# Reading the interface of a minibinder for a staphylococcal AraC/XylS-type protein

The target is a Staphylococcus protein containing an AraC/XylS-type helix-turn-helix domain. The site spans several helices and nearby loops, mixing hydrophobic and polar side chains.

Target sequence: MCDIHLGGYNNNYSNVTNPLIVNVLNYINENYKRQLTVSKIAEHFFVNASYLSRLFSETLNIPLLKYIRKIKMYNIASDIVTLGFDQDIWKDYGFKSYESYLKNFKKTFDMTPSEFLKNHLSNNMRK

Starting design, a 63-residue minibinder with two helices: MSEEERRRRRWEFIELALSAFRAYRYYWRLARSGSSGGNGSEEIPLLAALAIQIIFFALDDDD

Here is the predicted structure of the unmutated complex.
């Protein structure tokens, strides 16, 4: 009866400290300007894509694909407000078309990039 | 709940998420700097995990 209580208490700490997930986060955070898919990341780390998706979601409580999208979109939003509006910025982030970029931006922020900048400038002026 | 109030609340969440994202990127760079020897096995700080949750739950589609 040496090991009855091992499974229930340490799962959260193991999930937060999982080396694969740490490496996946590093990889995404350094390569977000590339076309990233779950399959490409799984290939890079030599793991099954379905396994990676489940492990990522269990560890961080966020779907892997949603994480990738939001990392890209938040970096673009930061570039828009710090470097100015660039209609071609989506090309630097590996989108195949403006339509795909616009769809992802609207999905993340529920507004267009132009509306985003307008709201940012209006908010700053009220201060 | 009016359309105008919903748009204002959404923009407030966007501002919070951008602030959390900047903090997340700052802490990420600090963790890499402190481990400049390529120590990829170091744990993600609890603060980084919390910032990720703030970023991704503040703008969840289902409010």
């Amino acid at each position: 009866m040496c090991d009855i209580h091992l499974g229930g208490y340490n799962n959260n700490y193991s999930n937060v400290t999982n080396p694969l997930i740490v490496n996946v986060l590093n990889y995404i955070n350094e390569n977000y300007k590339r076309q990233l898919t779950v399959s490409k990341i799984a290939e890079h780390f030599f793991v099954n894509a379905s396994y990676l998706s489940r492990l990522f979601s269990e560890t961080l409580n966020i779907p892997l694909l949603k994480y990738i999208r939001k990392i890209k979109m938040y970096n673009i939003a930061s570039d828009i407000v710090t470097l100015g509006f660039d209609q071609d910025i989506w090309k630097d982030y590996g989108f195949k078309s403006y339509e795909s970029y616009l769809k992802n931006f609207k999905k993340t922020f529920d507004m267009t990039p132009s509306e985003f900048l307008k709201n940012h400038l209006s908010n700053n002026m009220r201060k | 709940m009016s359309e105008e109030e919903r748009r204002r609340r959404r923009w407030e969440f966007i501002e919070l998420a951008l602030s959390a994202f900047r903090a997340y990127r700052y802490y990420w760079r600090l963790a890499r700097s402190g481990s400049s020897g390529g120590n990829g096995s170091e744990e993600i700080p609890l603060l980084a995990a919390l910032a990720i949750q703030i970023i991704f739950f503040a703008l969840d589609d289902d409010d």

All structures and outcomes here are computed, and none has been tested experimentally. Each step alters the baseline, meaning the best design so far. Substituted residues belong to the binder, and their contact partners to the target.

## Step 1: I14V, L18I, Y24H, F56S

Problem: Ile14 touches target Phe109 and Phe116, Leu18 grazes Tyr74, Tyr24 hydrogen-bonds to Asn29 and Tyr67, and Phe56 meets Ile62 and Lys70. What follows these substitutions?

Solution: Predicted affinity falls sharply, and no reliable pose emerges. Shrinking three interface side chains probably removes too much contact.

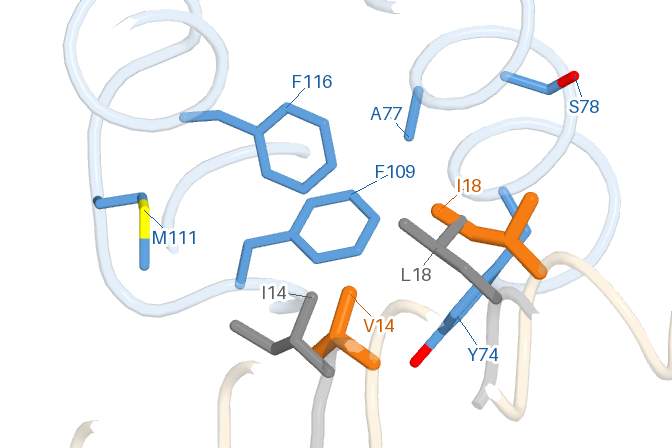
L18I and I14V near Tyr74, Phe109 and Phe116, with old side chains gray, new ones orange and target residues blue. In every panel, a dashed line is a polar contact in that particular model; only those that persist from model to model count as bonds in the text.

## Step 2: L18Q, R22Q, R32L, E42D

Problem: Leu18 and Arg22 only brush the target, Arg32 forms a salt bridge with Glu30, and Glu42 has no steady partner. How does the variant compare?

Solution: Predicted affinity holds level, and the baseline stays. In a shifted pose, Gln18 meets target Tyr74 and Leu32 meets Asn26, perhaps offsetting the lost bridge.

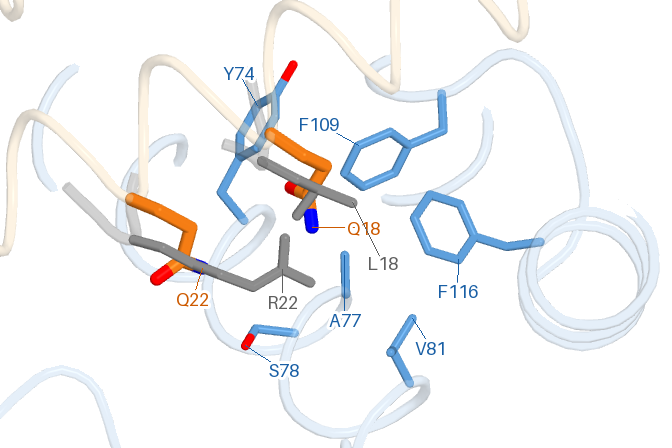
L18Q and R22Q near target Tyr74, Ser78 and Val81.

## Step 3: A17V, F21M, F56D, L59R

Problem: Ala17, Phe21 and Leu59 all contact target Tyr74, while Phe56 meets Ile62 and Lys70. What happens?

Solution: The variant underperforms in silico, with its placement uncertain. Trading two rings and a leucine for flexible or charged groups plausibly disrupts hydrophobic packing.

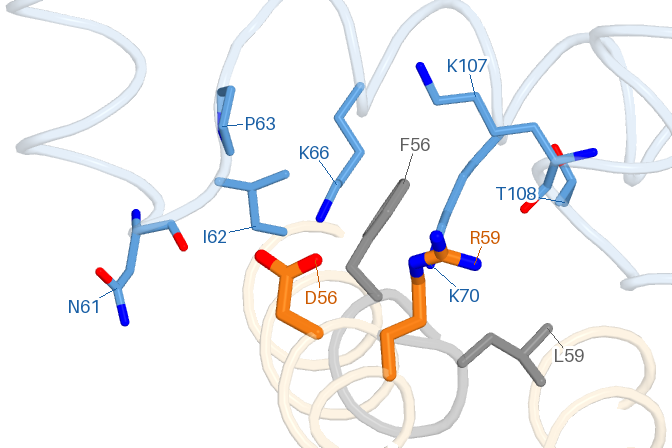
L59R and F56D, laid onto the earlier design's pose, near target Ile62, Lys66 and Lys70.

## Step 4: R7M, W11A, R25K, A51L

Problem: Trp11 lies against target Met111, Phe116, Asn119 and His120. Arg25 grazes Asn75, while Arg7 and Ala51 lack steady partners. What is the effect?

Solution: Predicted affinity rises, making this the baseline. Met7 reaches target Met111 and Glu115, Ala11 keeps Met111 and Asn119, and Lys25 hydrogen-bonds to Asn75. Binder Arg10 now bonds to the Phe109 backbone, and Glu15 switches from Asn123 to His120. Less bulk may let the helix settle, though no substitution is isolated.

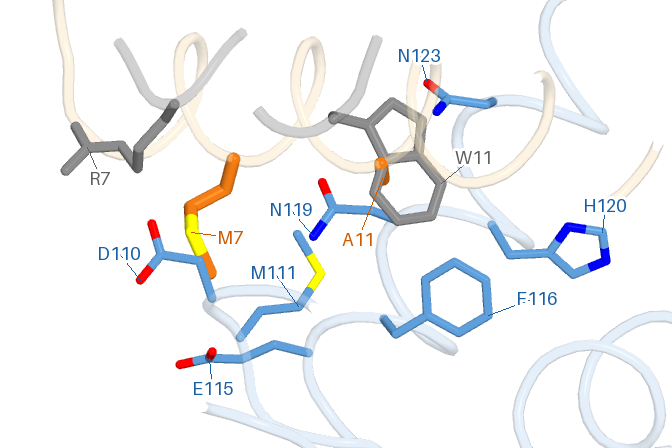
W11A and R7M near target Met111, Glu115 and Asn119.

## Step 5: L18D, R22Y, E43P, L46G

Problem: Leu18 now rests against target Tyr74, Ala77 and Phe116, whereas Arg22, Glu43 and Leu46 make little or no contact. How does this set fare?

Solution: The modelled interaction gets much weaker, leaving no trustworthy pose. Aspartate is costly to bury, and proline and glycine may destabilize the second helix.

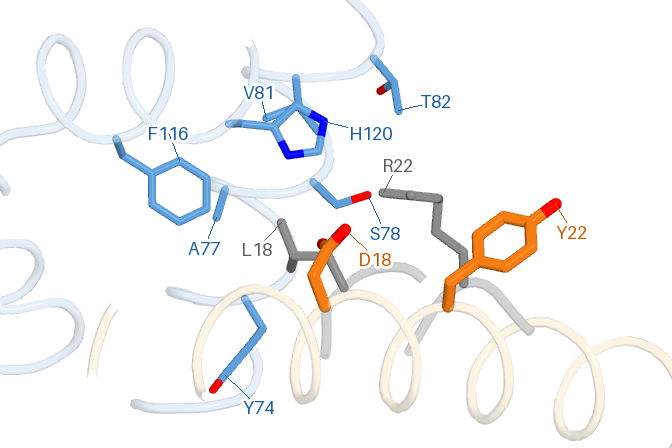
L18D and R22Y near target Tyr74, Ser78 and Phe116.

## Step 6: E15S, W28H, E42L, L46N

Problem: Glu15 hydrogen-bonds to target His120. Trp28 bonds to Asn26 and touches Leu25 and Asn29. Glu42 and Leu46 are peripheral. What results?

Solution: Predicted affinity drops steeply. Without a dependable pose, the cause cannot be assigned, although two hydrogen-bonding residues change together.

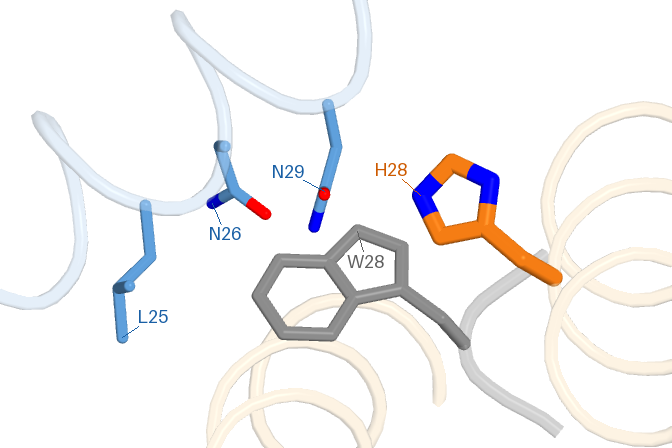
W28H near target Leu25, Asn26 and Asn29.

## Step 7: I14W, E43Q, L46A, D60T

Problem: Ile14 sits against target Phe109, Met111 and Phe116, and Asp60 forms salt bridges with Lys66 and Lys70. Glu43 and Leu46 contribute little contact. Which way does the prediction go?

Solution: The modelled interaction weakens. Trp14 reaches target Tyr74, but the pose shifts and binder Arg10 loses its backbone bond. Thr60 hydrogen-bonds to Lys70 without the salt bridges. Extra bulk and lost charge may both matter.

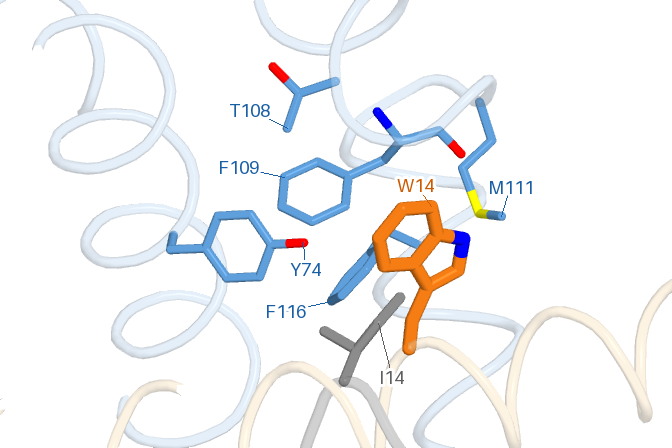
I14W near target Tyr74, Phe109 and Phe116.

## Step 8: R6K, L18F, K25P, L50I

Problem: Leu18 contacts target Tyr74, Ala77 and Phe116, Lys25 hydrogen-bonds to Asn75, and Arg6 and Leu50 only skim the surface. What do the substitutions do?

Solution: The variant underperforms badly in silico and cannot be placed with confidence. Proline is a likely culprit, removing a bonding side chain and straining the first helix.

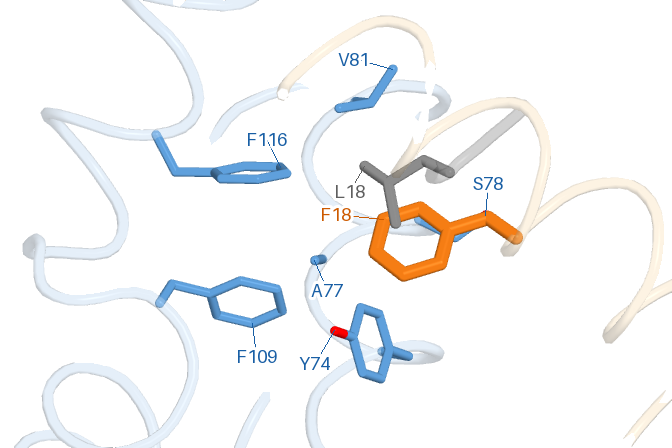
L18F near target Tyr74, Ala77 and Phe116.

## Step 9: I14L, K25L, I55L, F57I

Problem: Ile14 touches target Phe109, Met111 and Phe116, Lys25 bonds to Asn75, Ile55 meets Tyr74, and Phe57 grazes Ile62. How does the design respond?

Solution: Predicted affinity falls. Leu14 misses Met111, Leu55 leaves Tyr74, and binder Leu25 cannot hydrogen-bond to Asn75. Side-chain shape and polarity both seem to count.

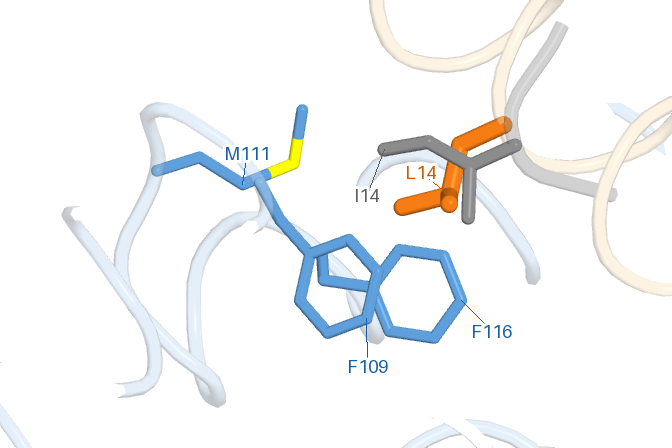
I14L near target Phe109, Met111 and Phe116.

## Step 10: R10M, F21H, L46F, F56K

Problem: Arg10 bonds to the target's Phe109 backbone, Phe21 and Phe56 both contact Ile71 and Tyr74, and Leu46 is marginal. What is the outcome?

Solution: The modelled interaction gets far weaker, with no credible pose. Making both phenylalanines polar probably undermines the hydrophobic center, and methionine cannot supply arginine's bond.

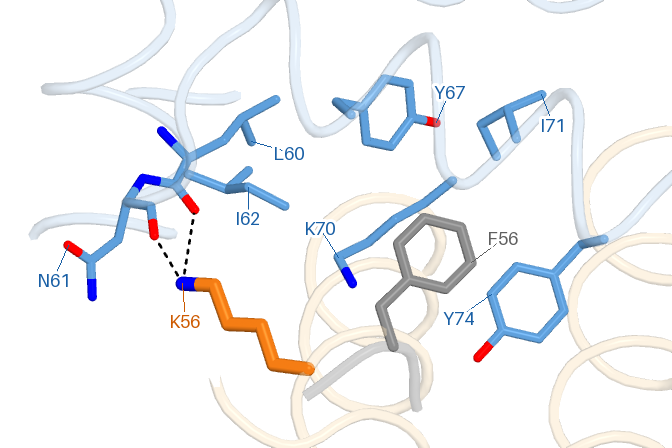
F56K near target Tyr67, Lys70, Ile71 and Tyr74.

## Step 11: P45F, L47A, A49M, I55V

Problem: Pro45 touches target Val22, Ala49 touches Leu25, Ile55 touches Tyr74, and Leu47 has no steady partner. What changes?

Solution: The variant outperforms the baseline in silico and replaces it. Phe45, Met49 and Val55 keep the same partners, so the contacts do not explain the gain. Larger hydrophobic groups or removal of a helical proline may help.

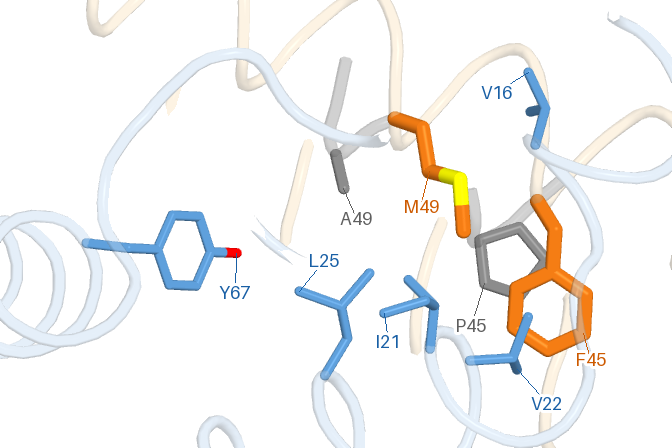
A49M and P45F near target Val22 and Leu25.

## Step 12: L46N

Problem: Leu46 now lies against target Val16 and Thr17. What does asparagine alone do?

Solution: Predicted affinity is essentially unchanged, and the baseline stays. Asn46 has no steady partner, suggesting that this edge contact is dispensable.

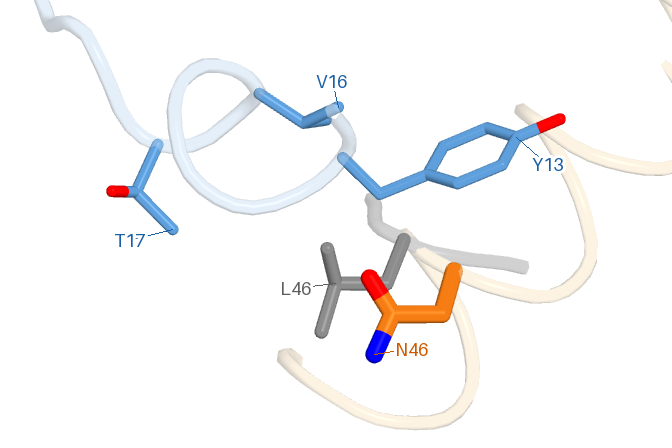
L46N near target Val16 and Thr17.

## Step 13: R8Q, L18M, Q53I, D60A

Problem: Arg8 touches target Asn123, Leu18 meets Tyr74, Ala77, Ser78 and Phe116, Gln53 touches Leu60, and Asp60 pairs with Lys66 and Lys70. How does the variant do?

Solution: It underperforms in silico. Met18 keeps leucine's partners, so the lost salt bridges and faded contacts at binder positions 8 and 53 are likelier causes.

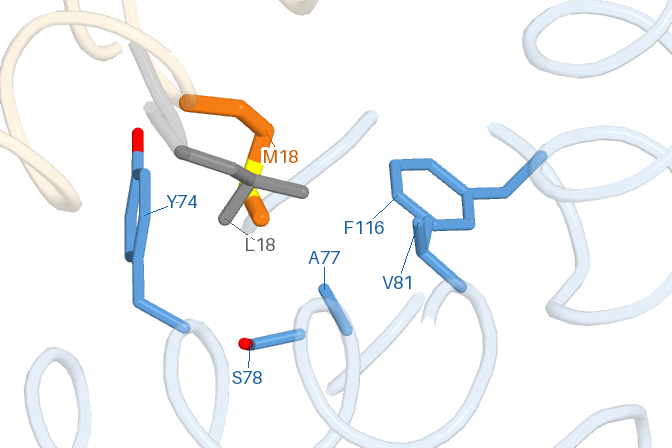
L18M near target Tyr74, Ala77, Ser78 and Phe116.

## Step 14: E12Y, L18F, I52W, L59K

Problem: Glu12 touches target Asn123, Leu18 lies between Tyr74 and Phe116, Ile52 grazes Tyr67, and Leu59 meets Tyr74 and Phe109. What follows?

Solution: Predicted affinity declines. Phe18 and Trp52 gain partners, but Tyr12 and Lys59 have none, and the shifted pose costs binder Met7 its contacts and Arg10 its backbone bond. Added bulk may displace the first helix.

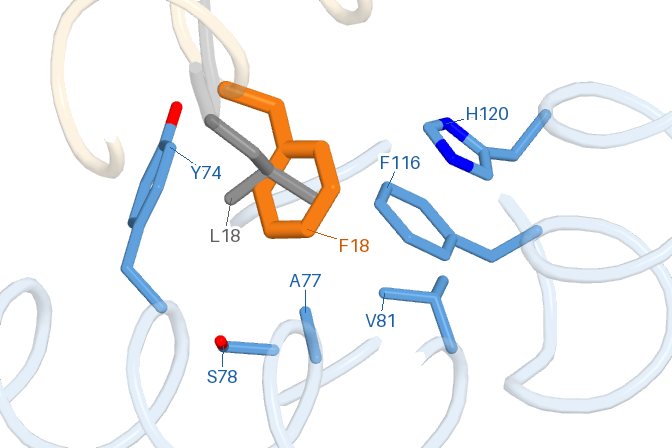
L18F near target Tyr74, Val81, Phe116 and His120.

## Step 15: E4R, E15I, R22Q, K25A

Problem: Glu4 forms a salt bridge with target Lys118, while Glu15, Arg22 and Lys25 hydrogen-bond to His120, Ser78 and Asn75, respectively. What is predicted?

Solution: The modelled interaction weakens greatly, and the pose is unresolved. Reversing a charge while replacing three bonding side chains probably strips away too much polar anchoring.

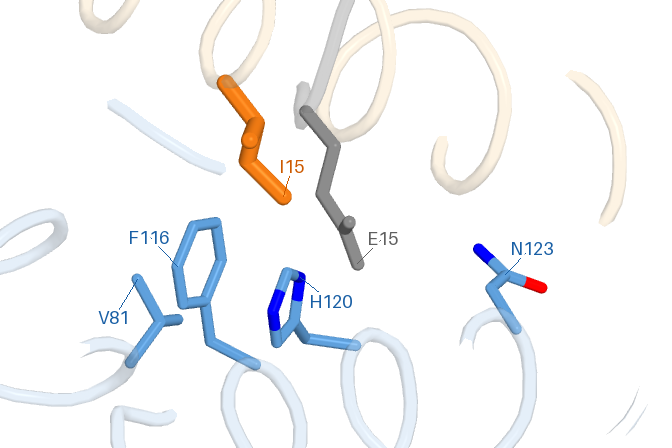
E15I near target Val81, Phe116 and His120.

## Step 16: E12Q, L18H, V55F, F56R

Problem: Glu12 touches target Asn123, Leu18 and Val55 touch Tyr74, and Phe56 nestles among Tyr67, Lys70, Ile71 and Tyr74. How does this combination compare?

Solution: It performs about equally in silico, so the baseline stays. The pose shifts, His18 bonds to the target's Ser78 backbone, and Arg56 to that of Asn61. Phe55 inherits Phe56's partners, suggesting that a neighboring ring can compensate.

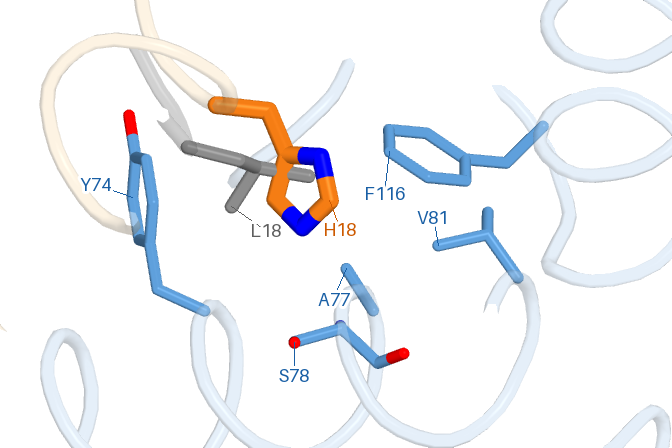
L18H near target Ala77, Ser78 and Phe116.

## Step 17: W28H

Problem: Trp28 touches target Val22, Leu25 and Asn29 and hydrogen-bonds to Asn26. What does histidine alone do?

Solution: The modelled interaction gets stronger, giving a new baseline. His28 bonds to both Asn26 and Asn29, while binder Ser41 and Ile44 reach target Val22. A smaller polar ring apparently suits these asparagines. Step 6's loss therefore probably reflects its other substitutions or its different baseline.

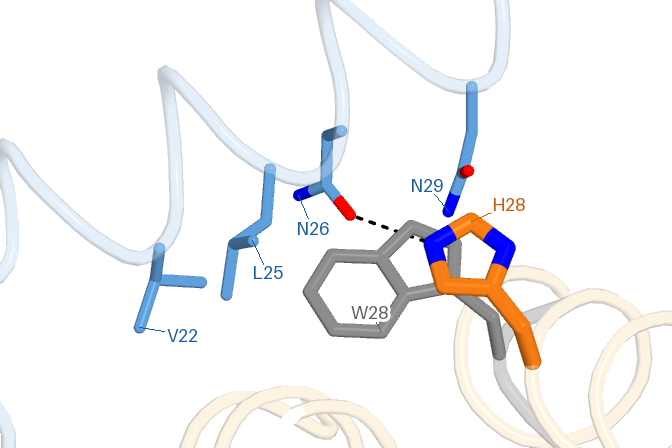
W28H near target Val22, Leu25, Asn26 and Asn29.

## Step 18: R10N, E12N, R32H, E42Q

Problem: Arg10 bonds to the target's Phe109 backbone and touches Met111, Arg32 pairs with Glu30, and Glu12 and Glu42 make only glancing contact. What happens?

Solution: Predicted affinity falls a long way. Asn10 merely grazes target Asp110, His32 lacks the salt bridge, and binder Leu18 loses Tyr74 and Phe116. Since step 2 tolerates losing that bridge, Arg10's replacement is the stronger suspect.

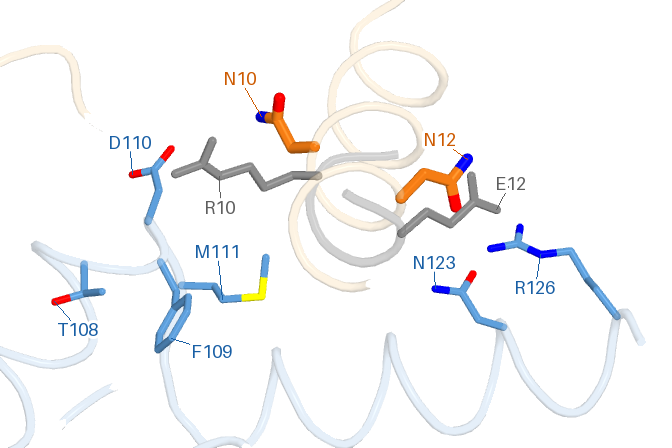
R10N and E12N near target Phe109, Asp110 and Asn123.

## Step 19: R10P, A11L, L51I, D60E

Problem: Arg10 bonds to the target's Phe109 backbone, Ala11 touches Asn119, Leu51 brushes Tyr67 and Ile71, and Asp60 pairs with Lys66 and Lys70. What is the result?

Solution: The variant underperforms heavily in silico. Pro10 has no steady partner, binder Met7 and Ile14 lose target Met111, and Glu60 bridges only Lys66. Proline may both remove an anchor and distort the helix.

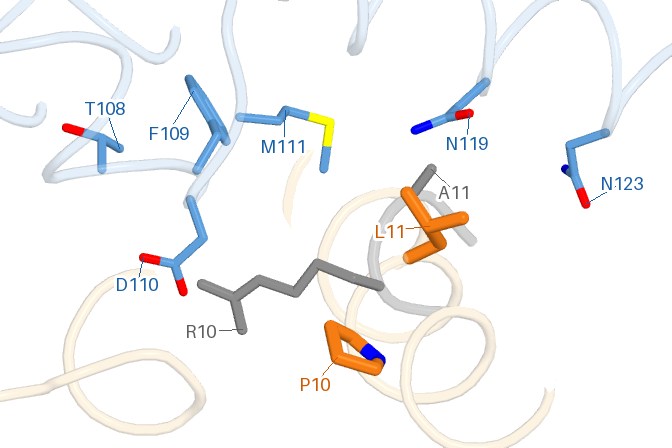
A11L and R10P near target Phe109, Met111 and Asn119.

## What this target wants from a binder

The best design comes from step 17 and also carries the substitutions of steps 4 and 11. It far outperforms the start in silico, with a confidently predicted interface.

Final sequence: MSEEERMRRRAEFIELALSAFRAYKYYHRLARSGSSGGNGSEEIFLAAMLLIQIVFFALDDDD

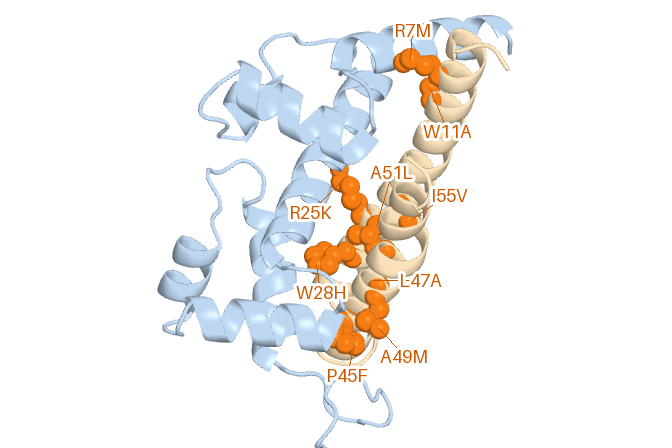
The final complex, with the target pale blue, the binder pale orange and side chains that differ from the start as orange spheres.

The predictions favor a hydrophobic center, with binder Phe21 and Phe56 against target Ile71 and Tyr74, supported by Val55. Binder Ile14, Leu18 and Leu59 extend it toward target Phe109 and Phe116, though position 18 can accept glutamine or histidine in some combinations. At the ends, the favored design has binder Met7 and a small Ala11 near target Met111 and Asn119, and Phe45 against Ile21 and Leu60.

Around this center, the predictions favor polar partners: binder Arg10 for the target's Phe109 backbone, Glu15 for His120, Lys25 for Asn75, His28 for Asn26 and Asn29, and Asp60 for Lys66 and Lys70. Of these, only His28 is tested alone.

They disfavor new prolines within the helices, extra bulk at position 14, replacing Arg10, Glu15 or Asp60, and removing Phe56 without another ring to take its place. These cautions are inferences from grouped substitutions.